Side-chain replacements in a minibinder against a YwqK family antitoxin

The target is a bacterial antitoxin of the YwqK family, or possibly one domain of it: MKKVLILIVALSMISCGNNSKEIDLSLLENRSGTFYEKGMDKPFTGKVTAQYPDGQKMLESYWKDGKQEGKQIQYYKDGKPKIEGIFKDGKANGLIKVYDEFGKIIVQEEWRDGVKVKK

The starting binder is a miniprotein of 67 residues: MDKKELARLAIRRFLSYPQYIQVLTKKLEEKGKEKLKEKLYHLSEKEWEELEKEFEEELEEVYKKAQ

Modelled complex:
């Protein structure tokens, strides 16, 4: 019993690594433009996910100090990308790609500081 | 709806997704539509289009503020 428990704990610690907190989108609260995990007093830092009713991943996004920071990707139900892009300090800052259901890019736009770069 | 229009809608939702959910949640509460509020993360594309049309002004403001 103790040996099995110790092994399970050690495996859990190794698996955790340097990961940030992950919460469901329904637990994310907007308080005057800065986002928090429901019930918490600090702006949220970590990963936010959402699932389709059947449990398939629908969305994942990354947050720092209550603002989107890093990748956001949304998926079709079959797991293929639907739309993806990069955020910095809560604003789109990078390439946004929109895919059709077959994996073809149908729109690709560059965004900087929340503004579409004109081409 | 053609592919360009669908892509435009997808980008708008993508840019403001958490704020969109917040506005829609509040509006659905004001109208007493608790069941639809609980489904917001699982709406069909048709249901999304209907909500966006109904609350077009509020959602447009969310998009503008996010820019």
């Amino acid at each position: 019993m103790k040996k099995v428990l110790i092994l399970i704990v050690a495996l859990s610690m190794i698996s955790c690594g340097n990961n940030s907190k992950e919460i469901d989108l329904s637990l994310l609260e907007n308080r005057s433009g800065t986002f928090y995990e429901k019930g918490m007093d600090k702006p949220f830092t970590g990963k936010v996910t959402a699932q389709y009713p059947d449990g398939q991943k629908m969305l994942e996004s990354y947050w720092k100090d209550g603002k989107q920071e890093g990748k956001q990707i949304q998926y079709y139900k079959d797991g293929k990308p639907k739309i993806e892009g990069i955020f910095k300090d809560g604003k789109a800052n990078g390439l946004i790609k929109v895919y059709d259901e077959f994996g073809k890019i149908i729109v690709q736009e560059e965004w900087r500081d929340g503004v579409k770069v004109k081409k | 709806m053609d592919k360009k229009e669908l892509a435009r809608l997808a980008i708008r939702r993508f840019l403001s997704y958490p704020q969109y959910i917040q506005v829609l949640t509040k509006k659905l509460e004001e109208k007493g539509k608790e069941k639809l509020k609980e489904k917001l993360y699982h709406l069909s594309e048709k249901e999304w289009e209907e909500l966006e049309k109904e609350f077009e002004e509020e959602l447009e403001e969310v998009y503008k503020k996010a820019q």

The site consists mostly of target strands, across which the binder lays its first helix. Binder A7, I11, F14 and L15 meet a hydrophobic surface that includes target I83, F87, I96, V98 and W111. Further along, binder Y17 and P18 cover target L25, F35, L59 and W63, while Y41, in a binder loop, touches target L25 and S26. Binder K3 forms a salt bridge with target D100.

All structures and effects on binding described here are computed predictions, not laboratory measurements. Each variant is built on and compared with the template, the best design so far, which is at first the starting binder.

The binder receives I11W/F14L in its first helix, and the predicted outcome is a steep decline in binding. In the template, I11 rests on target I83 and V98, while F14 lies among target I83, G85, F87 and I96 and makes a backbone hydrogen bond to target Q72. The variant cannot be placed reliably, so its contacts are unknown, and neither replacement can be blamed alone.

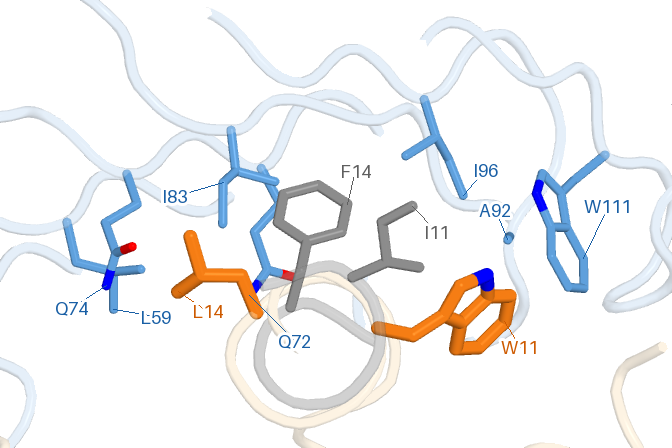
I11W/F14L near target Q72, I83, I96 and W111, with old side chains in gray, new ones in orange and target residues in blue. Here and below, any dashes link polar atoms that lie close in one sampled model; the text goes by what most predictions agree on, which may be fewer bonds.

The predicted affinity of L15F/Q19K comes out behind the template's. Binder L15 touches only target W111, whereas phenylalanine also reaches target F87, A92 and I96. One turn along the helix, lysine settles against target F35, which glutamine only grazed. These added contacts do not explain the decline.

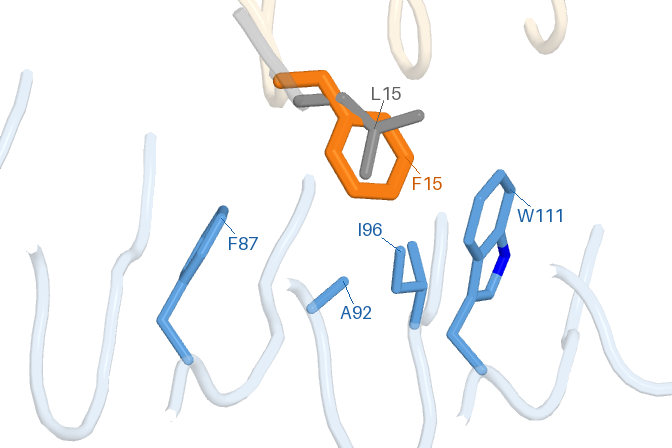
L15F beside target F87, A92, I96 and W111.

The predicted effect of F14W/Y17S is weaker binding. Tryptophan needs more room than the closely surrounded F14, and serine is probably too short to cover target L25 and L59 as Y17 does. Either could matter, but there is no dependable model of this complex to consult.

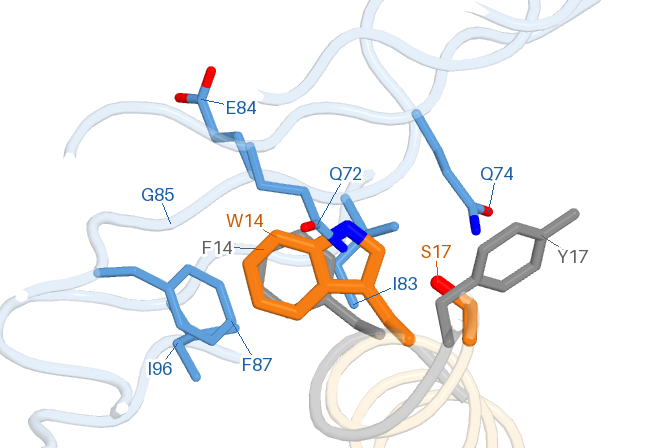
F14W/Y17S with target Q72, I83, F87 and I96.

Our model suggests that I11M has little effect on recognition of the target. Methionine leans on target I96 instead of I83 and V98, and binder A7 loses touch with target V98. A flexible hydrophobic chain appears to be tolerated here, but the replacement is not kept.

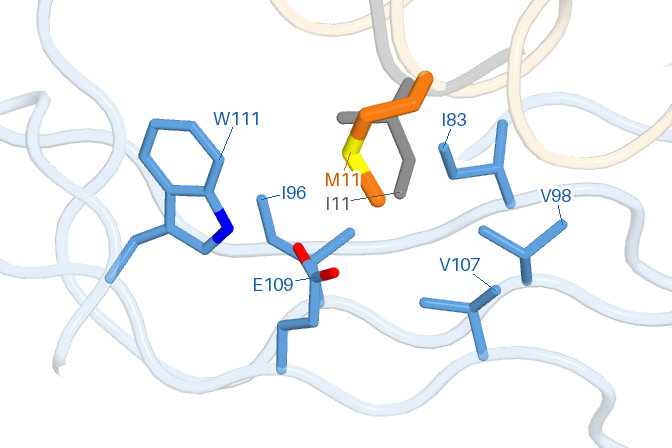
I11M among target I83, I96, V98 and W111.

Carrying L15I/Y17I/Y63D, the binder is expected to attach about as firmly as before. I15 adds target F87, A92 and I96 to its neighbors, while I17 keeps target L59 but lets go of L25. Position 63, in the third helix, has no lasting contact in either form. Gains and losses may cancel, and the template stays the same.

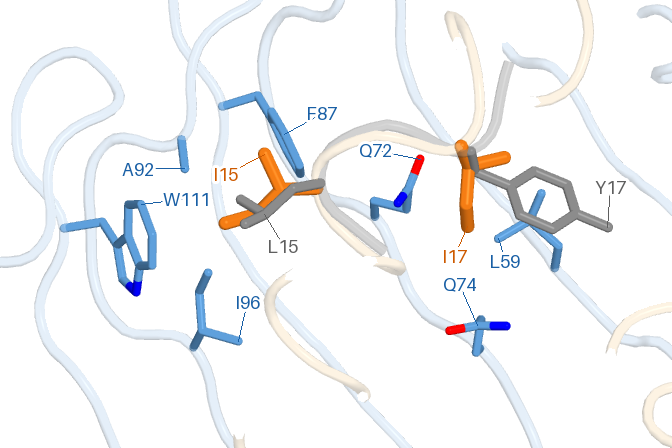
L15I and Y17I with target L59, F87, A92 and W111.

The replacement H42S is made in a binder loop, and the computed result is a large improvement. Histidine only brushes target Q51, Y52 and P53, whereas serine sits against P53. Elsewhere, binder Y17 gains target S61 and Q72, and binder Q22 moves its hydrogen bond from target N30 to the backbone of target L28. A smaller side chain plausibly lets the loop, and with it the helix, seat better. This variant becomes the template.

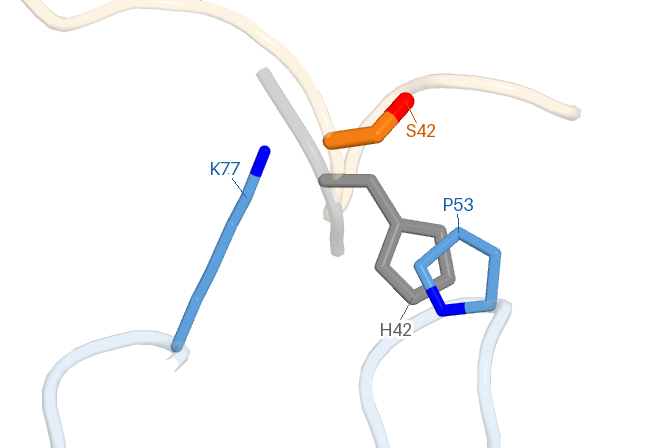
H42S near target P53 and K77, with the old binder superimposed on the new pose.

Set against this new template, L15A falls behind in predicted affinity. Alanine still touches target W111 but offers it less hydrophobic surface. The salt bridge from binder K3 to target D100 also goes, as does a hydrogen bond from binder Y17 to target S61, so the cost may be spread along the helix.

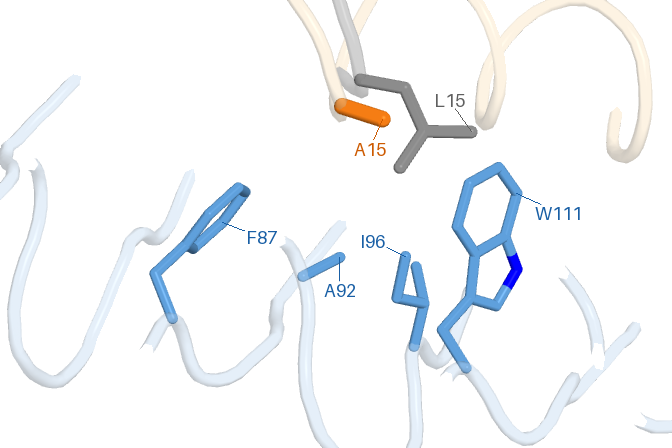
L15A facing target F87, A92, I96 and W111.

Y41L is expected to weaken binding. The loop tyrosine now lies on target A50 and M58, and leucine retains only M58. Its binder neighbor S42 also parts from target P53, which suggests that the ring helps position the loop in this template.

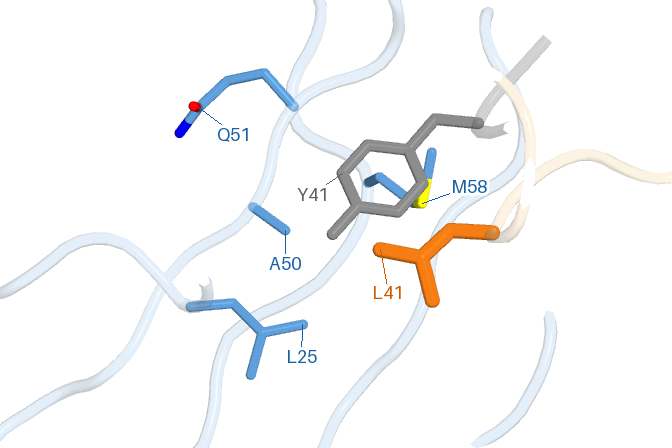
Y41L with target L25, A50, Q51 and M58.

According to the model, L15F alone greatly hinders recognition. The ring again reaches target F87, A92 and I96 as well as W111, but binder F14 loses target I96, and binder Y17 loses its hydrogen bond to target S61. A local gain may thus be paid for by a poorer fit nearby.

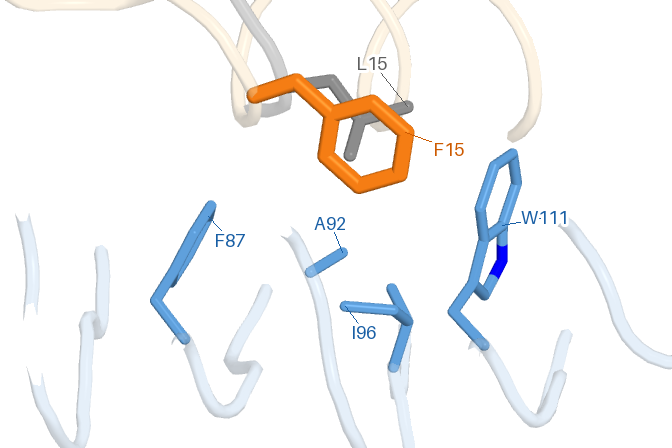
L15F among target F87, A92, I96 and W111.

With I11L/F14W/Y41F, the binder is predicted to hold on far less firmly. W14 keeps the contacts of phenylalanine, but L11 trades target I83 and V98 for I96, and F41 moves from target A50 and M58 to L25 and S26. Binder Y17 also separates from target S61 and Q68. Each replacement is chemically conservative, yet together they rearrange much of the interface.

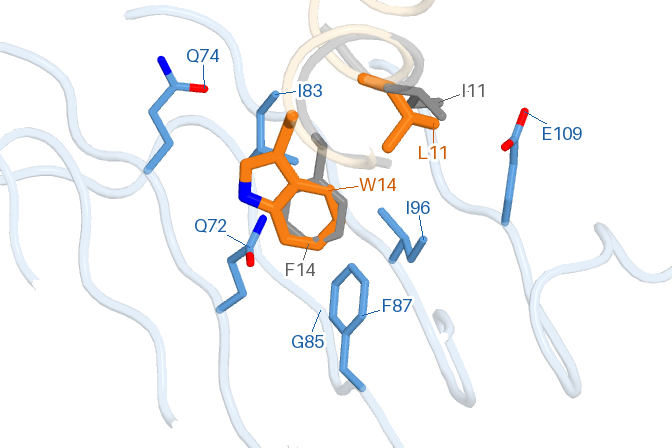
I11L and F14W with target Q72, I83, F87 and I96.

Introducing I11F brings a sharp decline in modelled binding. Phenylalanine keeps target I83 and V98 and adds I96, V107, E109 and W111, while binder Y17 again loses target S61 and Q68. Since methionine was tolerated earlier, one reading is that a rigid ring at position 11 disturbs the way the helix lies.

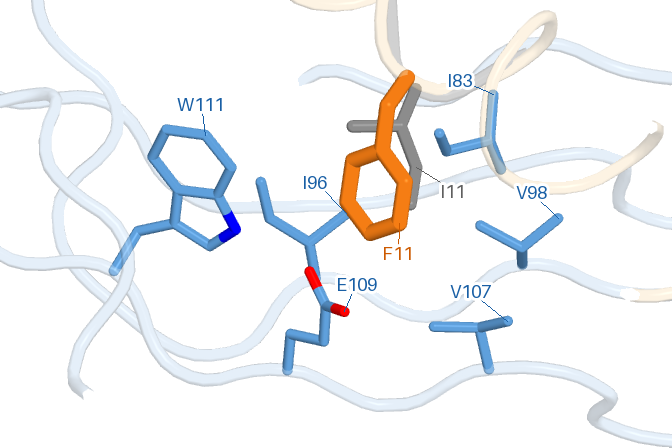
I11F surrounded by target I83, I96, V98, V107, E109 and W111.

The computed affinity of F14I/Y20W trails far behind the template's. Isoleucine retains most of the ring's neighbors but loses target G85 and the backbone hydrogen bond to target Q72. Binder position 20 makes no steady contact before or after, so F14I is the likelier cause, although it is not tested alone.

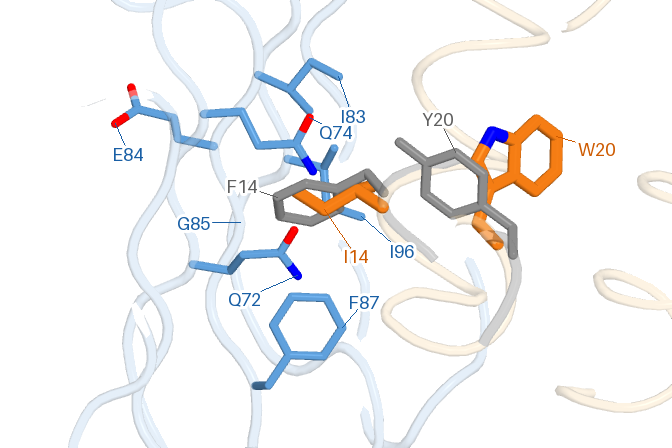
F14I/Y20W with target Q72, I83, G85 and F87.

Binding is predicted to weaken with K3R/Y17L/P18E, all in the first helix. Arginine stays against target I106 but makes no salt bridge to target D100. Leucine keeps target L59 and gains Q74, while giving up the tyrosine's hydrogen bonds to target S61 and Q68. Glutamate bonds to those two instead, but lacks the proline's contact with target F35. The new polar bonds apparently do not cover the combined losses.

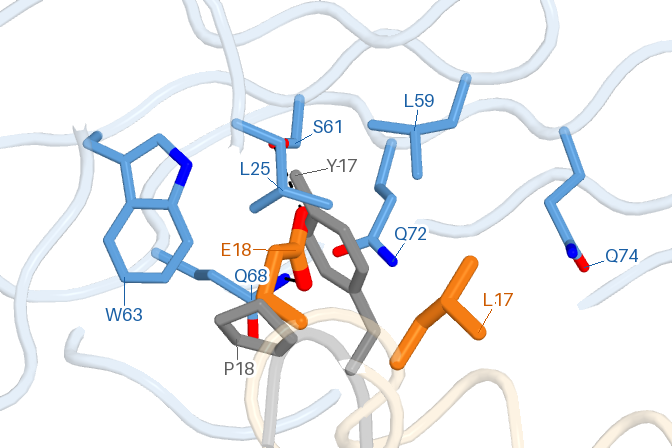
Y17L and P18E near target L25, L59, S61, W63 and Q68.

The model indicates that A10L/F14I/Q22T impairs recognition. Binder A10 scarcely reaches the target, whereas leucine meets target K82, and T22 bonds to target N30 in place of the L28 backbone. I14 lacks the hydrogen bond to target Q72 and the contacts with target G85 and I96. Both variants containing F14I fare poorly, hinting that a flat ring suits the surface over this glycine better than a branched chain.

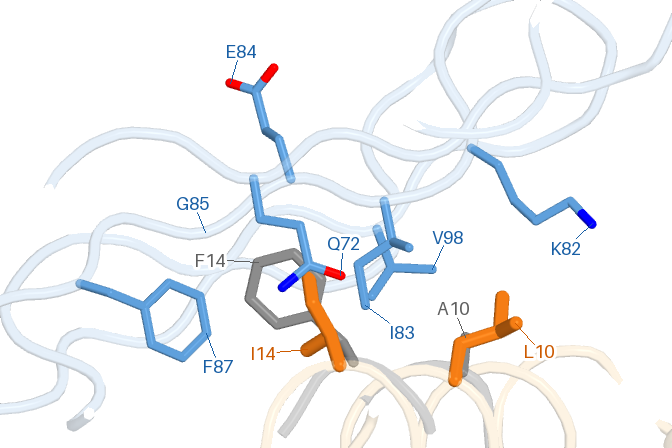
A10L and F14I with target Q72, K82, I83 and G85.

Carrying L15W/Y41I/E45D, the binder is expected to attach more firmly. Where leucine touched only target W111, tryptophan also spans target G85, F87, A92 and I96. In the third helix, D45 forms a salt bridge with target K82 that glutamate did not make, while I41 keeps target M58 and loses A50. The gain comes despite the loss of the bridge from binder K3 to target D100. All three replacements enter the template, their separate shares unresolved.

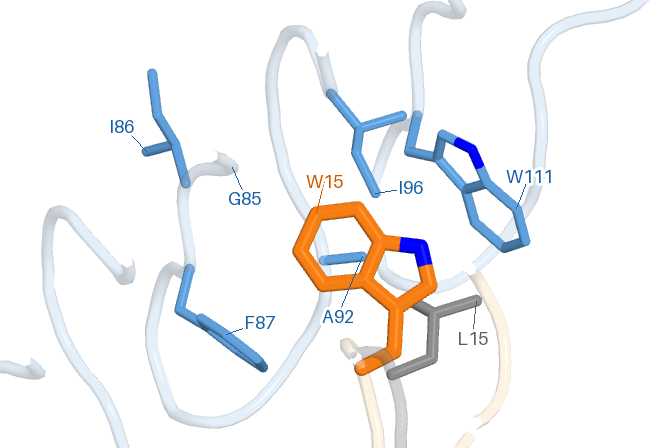
L15W with target G85, F87, A92, I96 and W111.

The binder is changed by W15A/I41Y/K46E, and predicted binding declines. Alanine retains only target W111 from the tryptophan's patch, while Y41 adds target L25 and A50 to M58. Position 46 has no stable contact in either form, but the adjacent binder D45 loses its salt bridge to target K82.

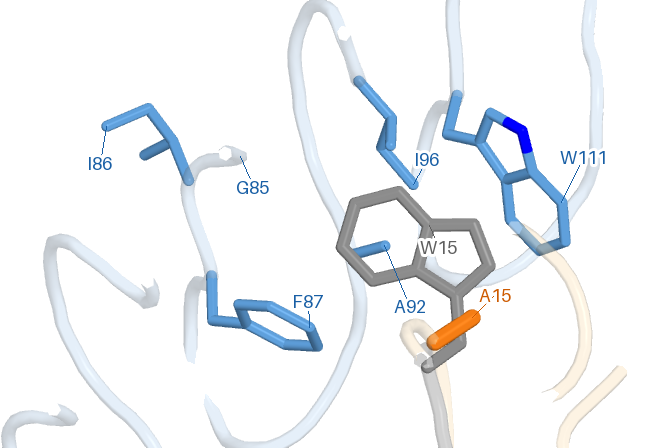
W15A beside target G85, F87, A92, I96 and W111.

With W15A alone, modelled affinity comes out far behind the template's. The contact again shrinks to target W111, and binder F14 loses its hydrogen bond to target Q72. This isolates the value of W15. Since phenylalanine did badly here, the benefit probably lies in the particular shape and reach of the indole ring, more than in aromatic character. The milder decline of the preceding variant also suggests that I41Y or K46E offered some compensation.

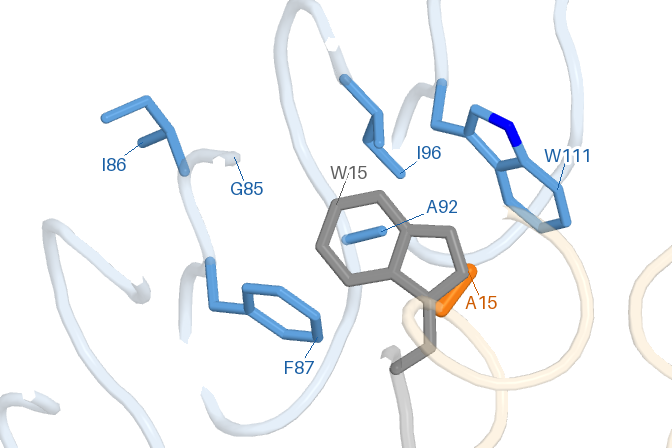
W15A with target G85, I86, F87, A92, I96 and W111.

The predicted effect of I41Y/E49V is stronger binding. Tyrosine covers target L25, A50 and M58, where isoleucine reached only M58. Binder K3 regains its salt bridge to target D100, and binder A7 returns to target V98. Position 49, in the third helix, has no steady contact either way, so the contacts point to Y41, though an indirect contribution from valine remains possible. Both replacements are kept.

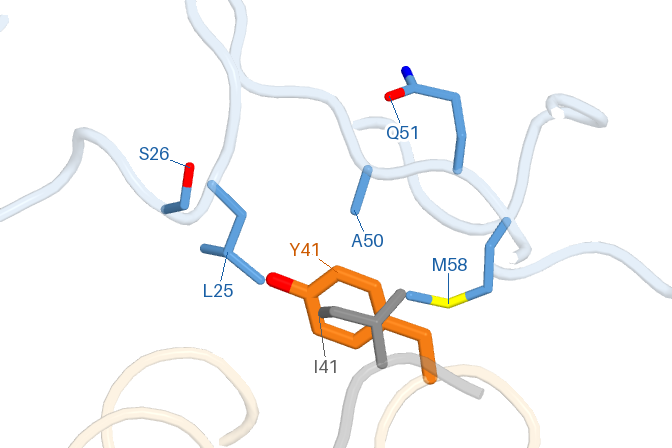
I41Y with target L25, S26, A50, Q51 and M58.

The best design overall carries L15W/H42S/E45D/E49V relative to the start. Its interface is modelled with confidence, and it is predicted to bind far better than the starting binder.

Its sequence is: MDKKELARLAIRRFWSYPQYIQVLTKKLEEKGKEKLKEKLYSLSDKEWVELEKEFEEELEEVYKKAQ

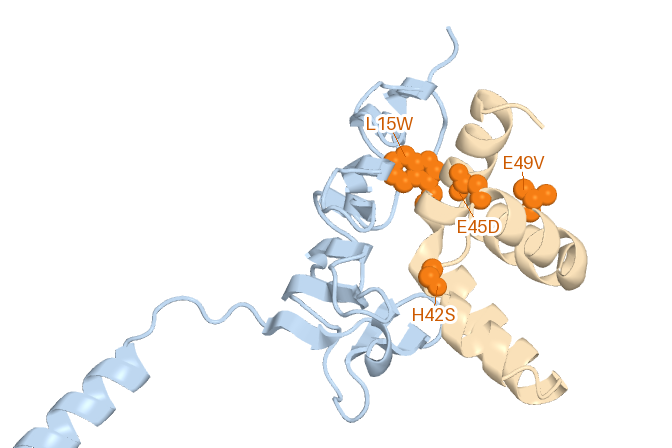
The whole final complex, with the target in pale blue, the binder in pale orange and the side chains that differ from the start as orange spheres.

For this target, the predictions favor a helix that presents closely fitted hydrophobic side chains to the strands. Binder position 11 does best with a medium aliphatic residue such as isoleucine, near target I96 and V98. Position 14 favors phenylalanine over target I83 and G85, with a backbone hydrogen bond to target Q72, although it was only varied alongside other positions. Position 15 favors tryptophan across target F87, A92, I96 and W111. Binder Y17 and P18 extend the interface toward target L25, L59 and W63.

In the binder loop, the predictions favor tyrosine at 41, against target A50 and M58, and a small serine in place of histidine at 42. Salt bridges from binder K3 to target D100 and from binder D45 to target K82 accompany the best design, though neither is tested alone. The choices to avoid are aromatic rings at 11, alanine or phenylalanine at 15, leucine at 41 and, more tentatively, departures from phenylalanine at 14. A side chain that touches more of the target can still lower predicted affinity, so each replacement is best judged by its effect on the whole interface.